Design review of a minibinder against an abasic site processing protein from Rhodobacterales

The binder covers a surface made largely of loops on its target, the Rhodobacterales abasic site processing protein. Prolines, leucines and a tryptophan offer nonpolar patches there, with charged side chains and exposed backbone nearby. All structures and binding outcomes described here are computed predictions, not measurements.

The target sequence is: MCGRFAITLPTDAMAQLFAAAPANDLPTVPNYNVCPTNQVHSVVGGAGAQRRLVAMRWGFLPHWYMGPSDGPLLINARAETIAEKPAFRAACRERRCLIPVSGFYEWTKDGDGVRWPWYIHGKQTLALAGVWQRWDKGDTPLETCAIVTTGANAAMSRIHHRMPVVIAQKDWGLWLGEEGHGAARLMRAPDEDLLTFHAVDRAVNSSRAEGAQLIEPVTRDGPR

The starting binder, 64 residues long, is: MFTLADLLDLKEDFTLEEAKERYREDIIEDDPEYAERLLRAFYEYVKKNGWEAAKKFDLSKFKR

Here is the predicted structure of the unmutated complex.
Amino acid sequence: MCGRFAITLPTDAMAQLFAAAPANDLPTVPNYNVCPTNQVHSVVGGAGAQRRLVAMRWGFLPHWYMGPSDGPLLINARAETIAEKPAFRAACRERRCLIPVSGFYEWTKDGDGVRWPWYIHGKQTLALAGVWQRWDKGDTPLETCAIVTTGANAAMSRIHHRMPVVIAQKDWGLWLGEEGHGAARLMRAPDEDLLTFHAVDRAVNSSRAEGAQLIEPVTRDGPR
Amino acid sequence: MFTLADLLDLKEDFTLEEAKERYREDIIEDDPEYAERLLRAFYEYVKKNGWEAAKKFDLSKFKR
Repeated sequence: MCGRFAITLPTDAMAQLFAAAPANDLPTVPNYNVCPTNQVHSVVGGAGAQRRLVAMRWGFLPHWYMGPSDGPLLINARAETIAEKPAFRAACRERRCLIPVSGFYEWTKDGDGVRWPWYIHGKQTLALAGVWQRWDKGDTPLETCAIVTTGANAAMSRIHHRMPVVIAQKDWGLWLGEEGHGAARLMRAPDEDLLTFHAVDRAVNSSRAEGAQLIEPVTRDGPR
Repeated sequence: MFTLADLLDLKEDFTLEEAKERYREDIIEDDPEYAERLLRAFYEYVKKNGWEAAKKFDLSKFKR
């Protein structure tokens, strides 16, 4: 599952990269430890619409949840079933977004149950496939999102059996609904050479850890 | 109608251990006591009331 990431690209650079108009009140960058329920950057669009760079809660709230703590925390949606699951199917058709990240974390677990973190990244900012839902049942409306996941490619399977769907720049328009139908074909693992990874300090295991050192490589003999 | 079984891709013959495995794979486990409480309650509810009653299980009674 994808449950932690870093975003370091300045917001004006994000807006330029995605050709998106930035909203007010965007999450601060850099953030080396973005966690579930945090506000995250999200790119939305549609046919004929100017793309927008907005903030969303990472934790999709189906419209029938009576509160944000009423049921499981939904941070991912599986590509294999997203189009059919009642929680996600309307969002999959009508409310797709791109979630910019610099890289994401995943953990291997050893025989003693110790979790060993890895930082996974490409050469450039990644655009993760997301779906979103406005949730209006509380005192304040929330824009909420989940990251679309798929089976890991061979490189990523050395760390974890799942990975986020990464949308290539040539396909951002199709995923955002600017180019008609066919976005379903994009819900696949990326090419094997897109991502690389390295070991990082276990400090990132804490959701309270901060700072650029969290993505710095370390040397260890931890499990793979 | 939306159920916890739909969220976890469970079938009528699911086991509690299967539900726990699906939860760990698809949902962040930032509160394992919550996960255990929710999944056990759902399993016992379906066992008592039958599979067709799964859609009546009230998630709002299980706050995180």

Each variant is made from the best design so far, called the reference, and compared with it. The starting binder is the first reference.

With proline in place of the binder's Leu59, binding is predicted to weaken greatly. The leucine sits in a loop and only grazes target Tyr65, Asp70 and Gly71, yet the variant has no reliable bound position. Such light contacts do not explain the loss, though proline may restrict the loop's shape.

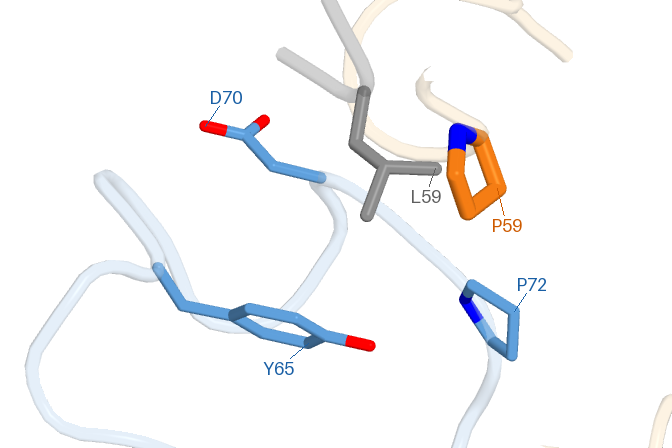
Proline (orange) in place of binder Leu59 (gray), with target Tyr65, Asp70 and Pro72 in blue. Dashes in these pictures mark polar contacts in a single prediction; the text follows the consensus of the predictions, so the two can differ.

The variant with tyrosine in place of Asp26, in the binder's second helix, is expected to bind far more weakly than the reference. The aspartate lies at the edge of contact with target Asn76, Arg78 and Lys85, and with tyrosine the binder cannot be placed with confidence. A small acid plausibly suits this basic patch better than a bulky ring.

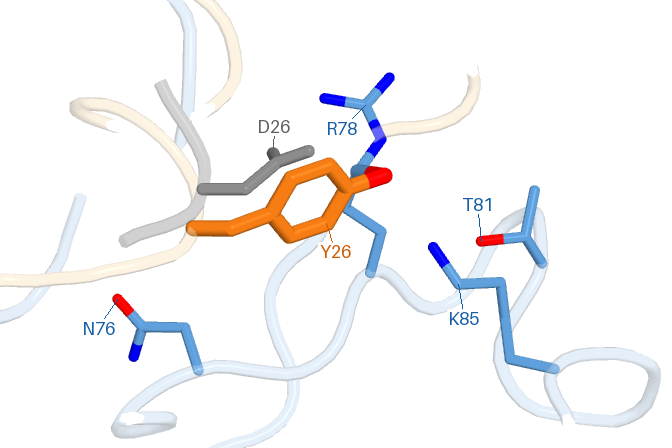
Tyrosine in place of Asp26, with target Asn76, Arg78, Thr81 and Lys85.

Relative to the reference, threonine in place of Ile27 makes the predicted interaction stronger. In this binder loop, isoleucine rests against target Pro72 and Leu74, while threonine keeps only Pro72. Binder Asp9 gains a hydrogen bond to target Thr81, and binder Arg22 approaches target Arg78, although binder Leu7 and Tyr34 lose contact with target Pro72 and Gly71, respectively. The smaller, more polar side chain may let the binder settle differently. This variant becomes the reference.

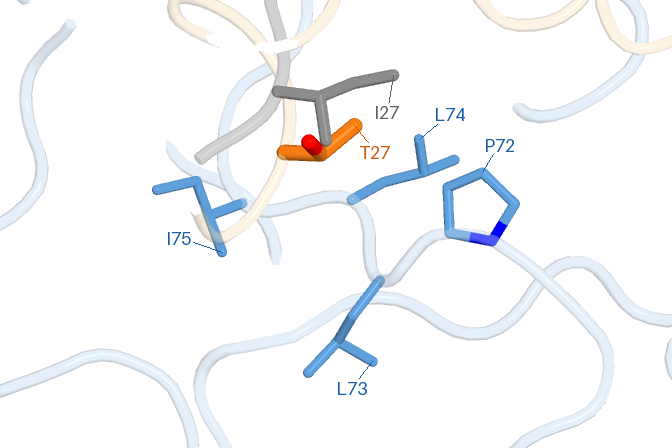
Threonine in place of Ile27, with target Pro72, Leu73, Leu74 and Ile75.

With proline in place of Leu7, aspartate in place of Glu21 and lysine in place of Arg22, the computed verdict is worse binding. Position 7, in the binder's first helix, trades contact with target Trp64 and a backbone hydrogen bond to Lys85 for contact with Leu74. Binder Asp21 makes no lasting contact, Lys22 stays near target Arg78, and binder Glu25 loses its salt bridge to that arginine. The loss cannot be assigned to any one mutation.

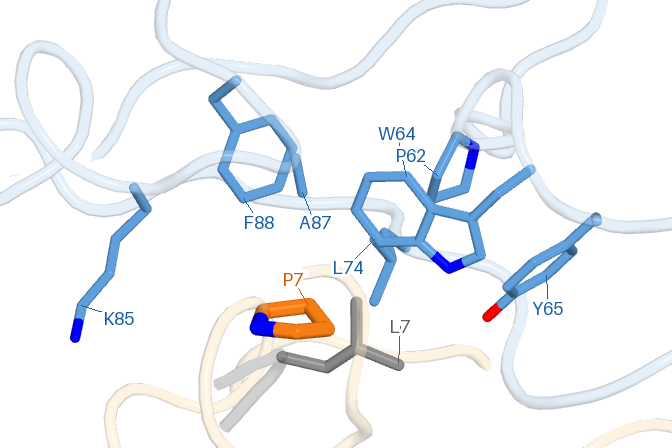
Proline in place of Leu7, with nearby target residues including Trp64, Leu74 and Lys85.

With aspartate in place of Lys11, predicted binding stays about the same. Neither side chain holds a contact with the target from this binder loop, which may be why the charge reversal is tolerated. Elsewhere, binder Asp6 gains contact with target Pro86, and binder Leu7 loses its hydrogen bond to target Lys85. The mutation is not carried forward.

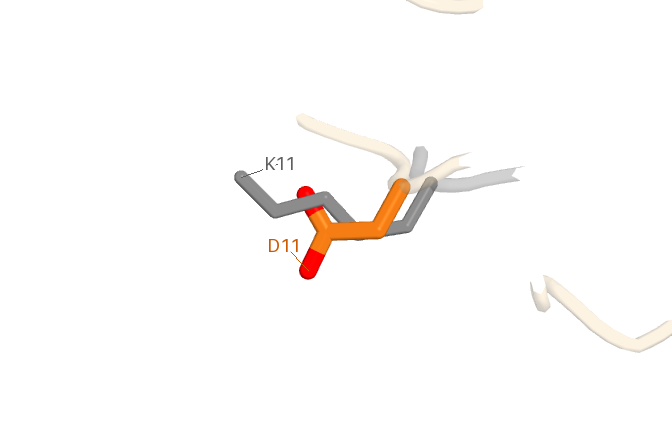
Aspartate in place of Lys11, with no target residue near enough to be drawn.

The variant with glutamine in place of Glu21, tryptophan in place of Arg22 and threonine in place of Asp26 is predicted to bind much more weakly. In the reference, binder Asp26 forms a salt bridge with target Arg78 and pairs its backbone with target Ile75 and Asn76. Threonine keeps only the Ile75 bond. Binder Trp22 leans on target Arg78 and binder Gln21 still only brushes target His161, while binder Ile28 loses its backbone bond to target Leu73. Losing the acid is a plausible cause, but it is not isolated here.

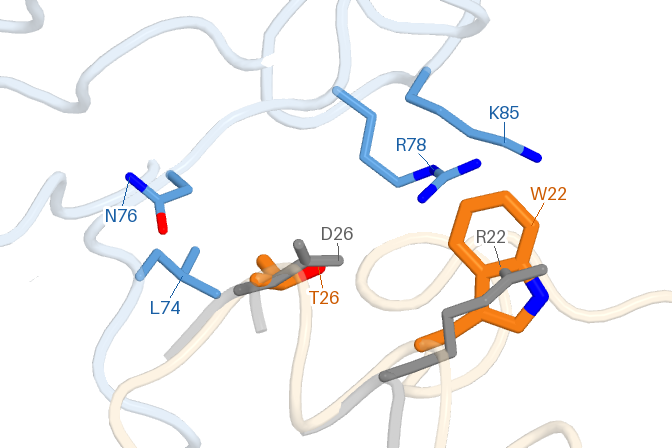
Threonine in place of Asp26 and tryptophan in place of Arg22, with target Leu74, Asn76, Arg78 and Lys85.

Together, isoleucine in place of Leu7, asparagine in place of Glu25 and aspartate in place of Arg64 make the modelled interaction far weaker. In the reference, the leucine contacts target Trp64 and Lys85, the glutamate bonds to target Arg78 and His161, and the arginine bonds to the target backbone at Ser69 and Gly71. No dependable bound arrangement emerges for the variant. Separate parts of the interface change at once, so the share of each mutation is unknown.

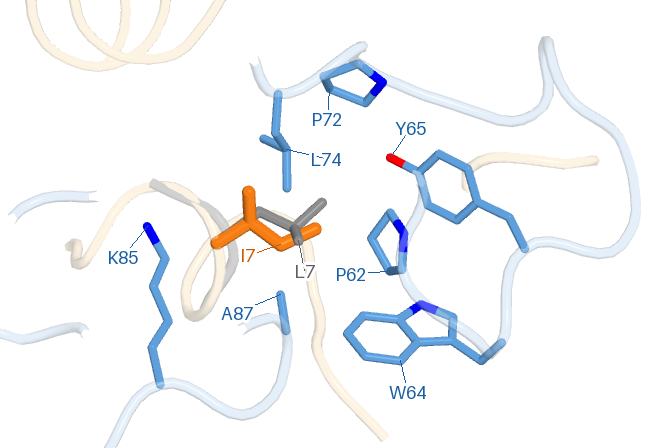
Isoleucine in place of Leu7, laid onto the reference pose, with target residues including Trp64, Pro72, Leu74 and Lys85.

For proline in place of Phe2, aspartate in place of Glu25 and tyrosine in place of Ile28, the predicted verdict is improved binding. The proline keeps contact with target Trp64 and Pro86, and binder Met1 joins it on Trp64. The shorter acid retains the salt bridge to target Arg78 and the hydrogen bond to His161. The tyrosine, in the loop after the second helix, preserves contacts with target Pro36 and Leu73 and also reaches Ile75. That wider coverage may help, but the gain belongs to the set, and all three mutations enter the reference.

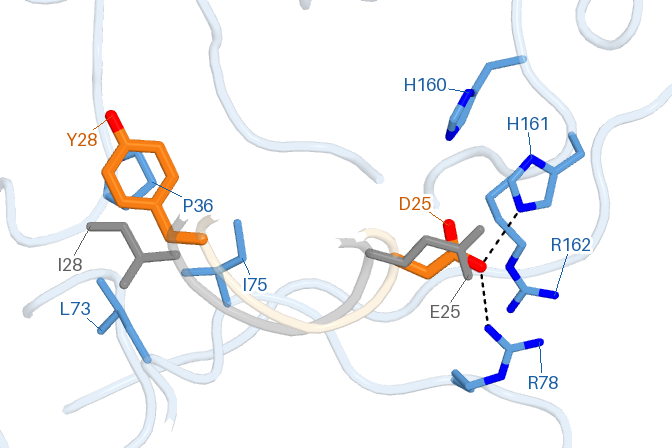
Aspartate in place of Glu25 and tyrosine in place of Ile28, with target residues including Pro36, Leu73, Ile75, Arg78 and His161.

With glutamate in place of Arg22, in the binder's second helix, binding is expected to weaken sharply. The arginine lies close to target Arg78, so an opposite charge looks attractive, but the glutamate hardly reaches it. Meanwhile binder Asp9 loses its salt bridge to target Arg78 and its hold on Thr81, although binder Asp26 gains a bridge to target Lys85. Binder Arg22 may help position the surrounding acids, and it stays.

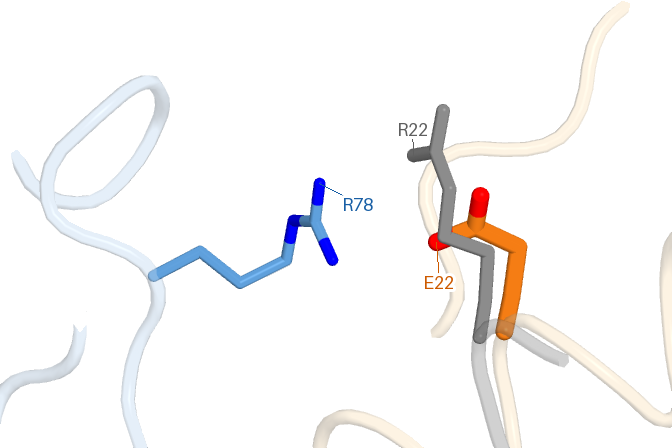
Glutamate in place of Arg22, with target Arg78.

The variant with aspartate in place of Tyr23, in the same helix, is computed to bind far more weakly. The tyrosine lies against target Pro72, whereas aspartate makes no stable contact, and binder Leu38 and Leu59 also come away from that proline. A short, charged side chain probably disrupts the nonpolar cluster around it, even though binder Leu7 moves into contact.

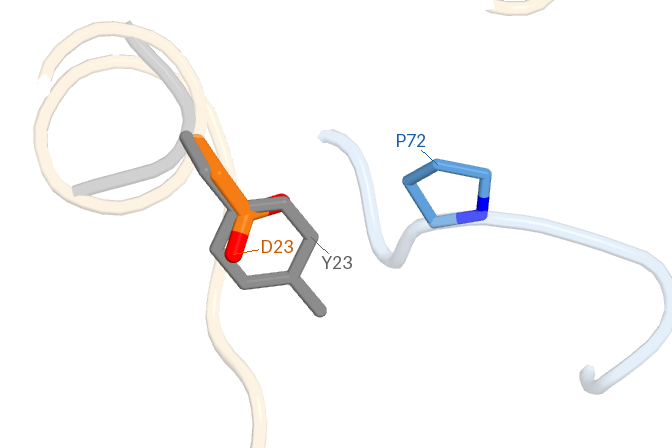
Aspartate in place of Tyr23, with target Pro72.

Relative to the reference, proline in place of Leu7, now on its own, makes the predicted interaction weaker. The backbone hydrogen bond to target Lys85 survives, and the proline adds contact with target Leu74. However, binder Pro2 leaves target Pro86, and binder Asp9 loses its salt bridge to target Arg78. Proline may reshape the first helix at a cost that its new contacts do not repay.

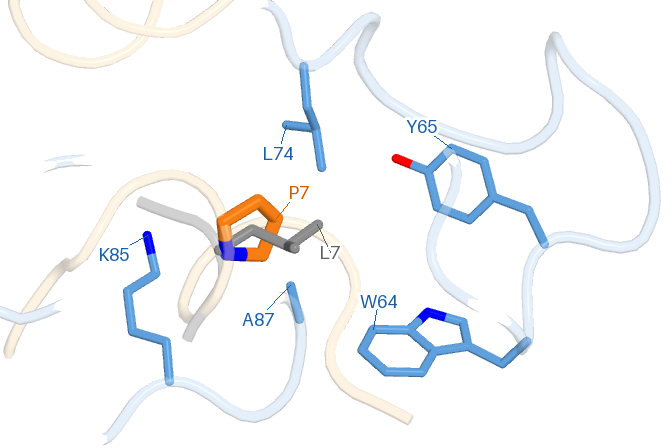
Proline in place of Leu7, with target Trp64, Tyr65, Leu74, Lys85 and Ala87.

For aspartate in place of Leu7, the computed verdict is much worse binding. The backbone bond to target Lys85 again persists, but binder Leu38 and Leu59 lose target Pro72, and binder Lys63 loses its salt bridge to target Asp70. The side chain therefore seems to matter beyond that backbone bond, perhaps because a charge fits poorly in these largely nonpolar surroundings.

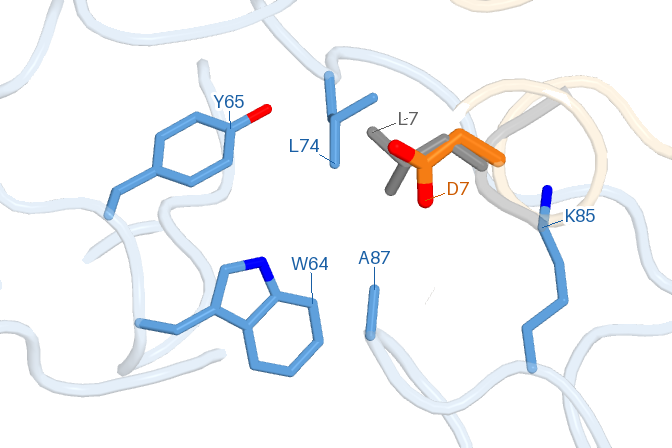
Aspartate in place of Leu7, with target Trp64, Tyr65, Leu74, Lys85 and Ala87.

With phenylalanine in place of Leu59, binding is predicted to strengthen. In the reference, this loop leucine touches only target Pro72, while the phenylalanine spans Tyr65, Gly71 and Pro72. Binder Leu7 also gains contact with that proline as Leu38 loses it. A broad, flat ring is well suited to lying against proline and glycine, which likely accounts for the gain. Phe59 joins the reference.

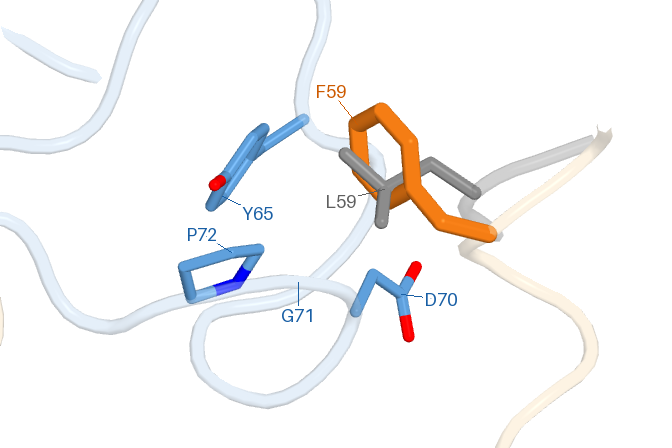
Phenylalanine in place of Leu59, with target Tyr65, Asp70, Gly71 and Pro72.

The variant with glutamate in place of Leu8 is expected to bind much more weakly. This first-helix leucine only skims target Lys85, yet the variant finds no convincing position on the target. Direct contacts do not explain the result, and the leucine may instead support the binder's own fold.

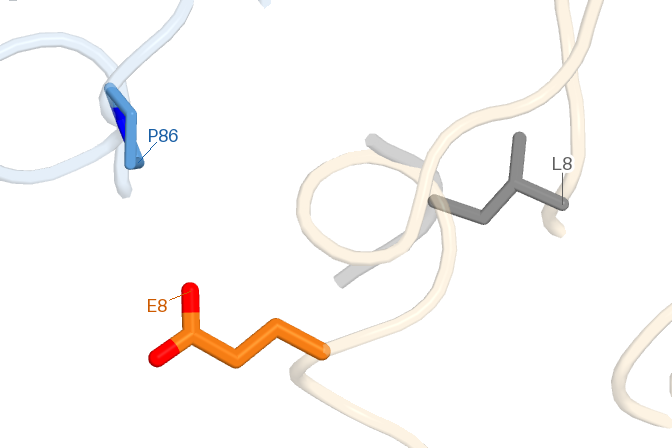
Glutamate in place of Leu8, laid onto the reference pose, with target Pro86.

Isoleucine in place of Asp9 makes the modelled interaction far weaker than that of the reference. From the loop after the binder's first helix, the aspartate forms salt bridges with target Arg78 and Lys85 and a hydrogen bond with Thr81. An isoleucine side chain can make none of these, which probably explains why the variant has no reliable pose.

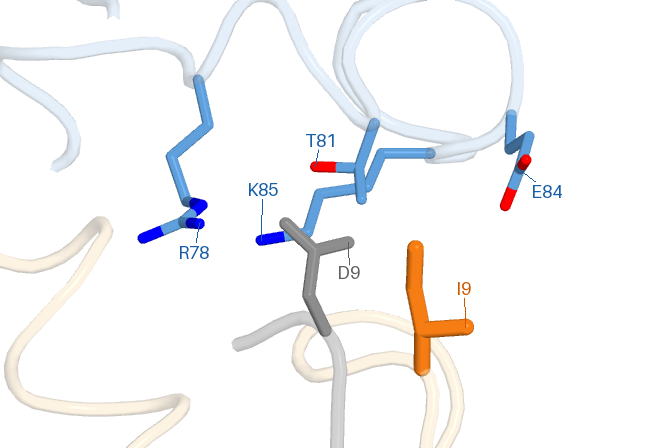
Isoleucine in place of Asp9, with target Arg78, Thr81, Glu84 and Lys85.

For leucine in place of Thr27, the predicted verdict is worse binding. The threonine now rests on target Leu73, whereas leucine contacts target Pro72 and Leu74, as the original isoleucine does. Binder Leu7 loses target Pro72, and binder Asp9 loses its bridge to target Arg78. Extra bulk here may shift the binder away from more useful contacts.

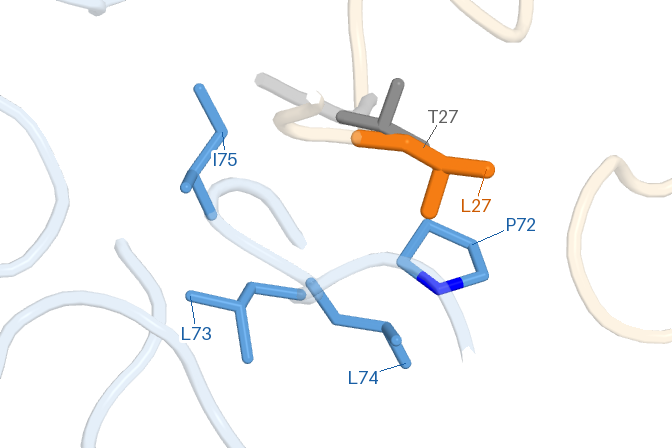
Leucine in place of Thr27, with target Pro72, Leu73, Leu74 and Ile75.

With tyrosine in place of Thr27, binding is expected to weaken greatly. The ring touches target Pro72, Leu73 and Leu74, but the backbone hydrogen bonds from binder Asp26 to target Ile75 and from binder Leu7 to target Lys85 disappear. Along with the isoleucine and leucine results, this suggests that there is little room at position 27.

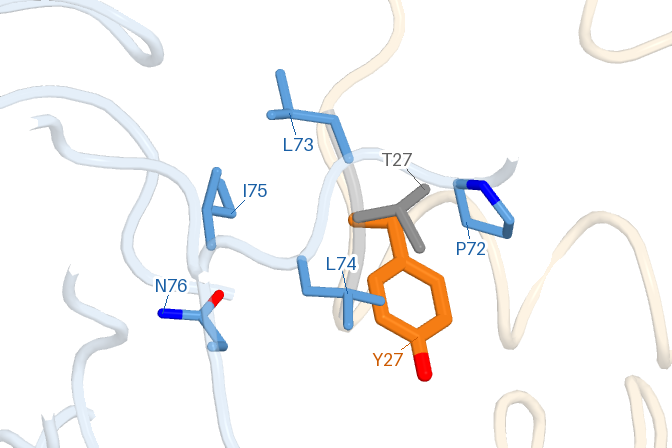
Tyrosine in place of Thr27, with target Pro72, Leu73, Leu74, Ile75 and Asn76.

The variant with histidine in place of Asp9 is predicted to bind far more weakly. Histidine still touches target Thr81 and Lys85, but it lacks the aspartate's salt bridges and hydrogen bond, and a new bridge from binder Asp26 to target Lys85 does not compensate. Since both a polar and a nonpolar replacement fare badly, the negative charge appears to matter.

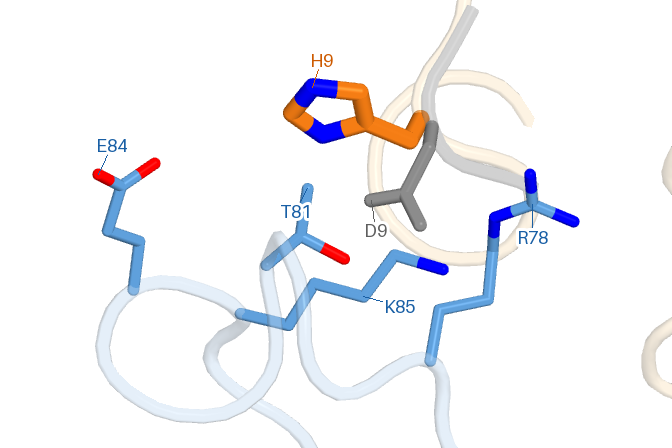
Histidine in place of Asp9, with target Arg78, Thr81, Glu84 and Lys85.

The best design overall carries Pro2, Asp25, Thr27, Tyr28 and Phe59. It is predicted to bind far better than the starting binder, and its interface is modelled with confidence.

Its sequence is: MPTLADLLDLKEDFTLEEAKERYRDDTYEDDPEYAERLLRAFYEYVKKNGWEAAKKFDFSKFKR

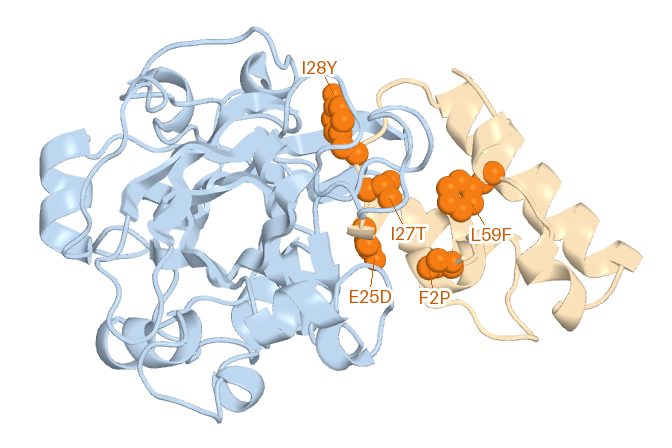
The final complex, with the target in pale blue, the binder in pale orange and the side chains that differ from the start as orange spheres.

The predictions favor a binder that meets the target's basic patch with acids. Binder Asp9 has the clearest support, engaging target Arg78, Thr81 and Lys85, while binder Asp25 and Asp26 also pair with Arg78. Around target Pro72, they favor aromatic rings at binder positions 23 and 59 and leucine at 7. A small side chain, threonine, is preferred at binder position 27, between the backbone bonds that Asp26 and Tyr28 make to target Leu73, Ile75 and Asn76. Binder Pro2, Asp25 and Tyr28 are supported only as a group.

On the binder, the predictions argue against proline at 7 or 59, acids at 7, 8, 22 or 23, bulky side chains at 26 or 27, and removing the charge at 9. They also favor keeping binder Arg22 despite the like charge beside it, since an apparent local gain on this target can come with lost salt bridges and hydrogen bonds elsewhere.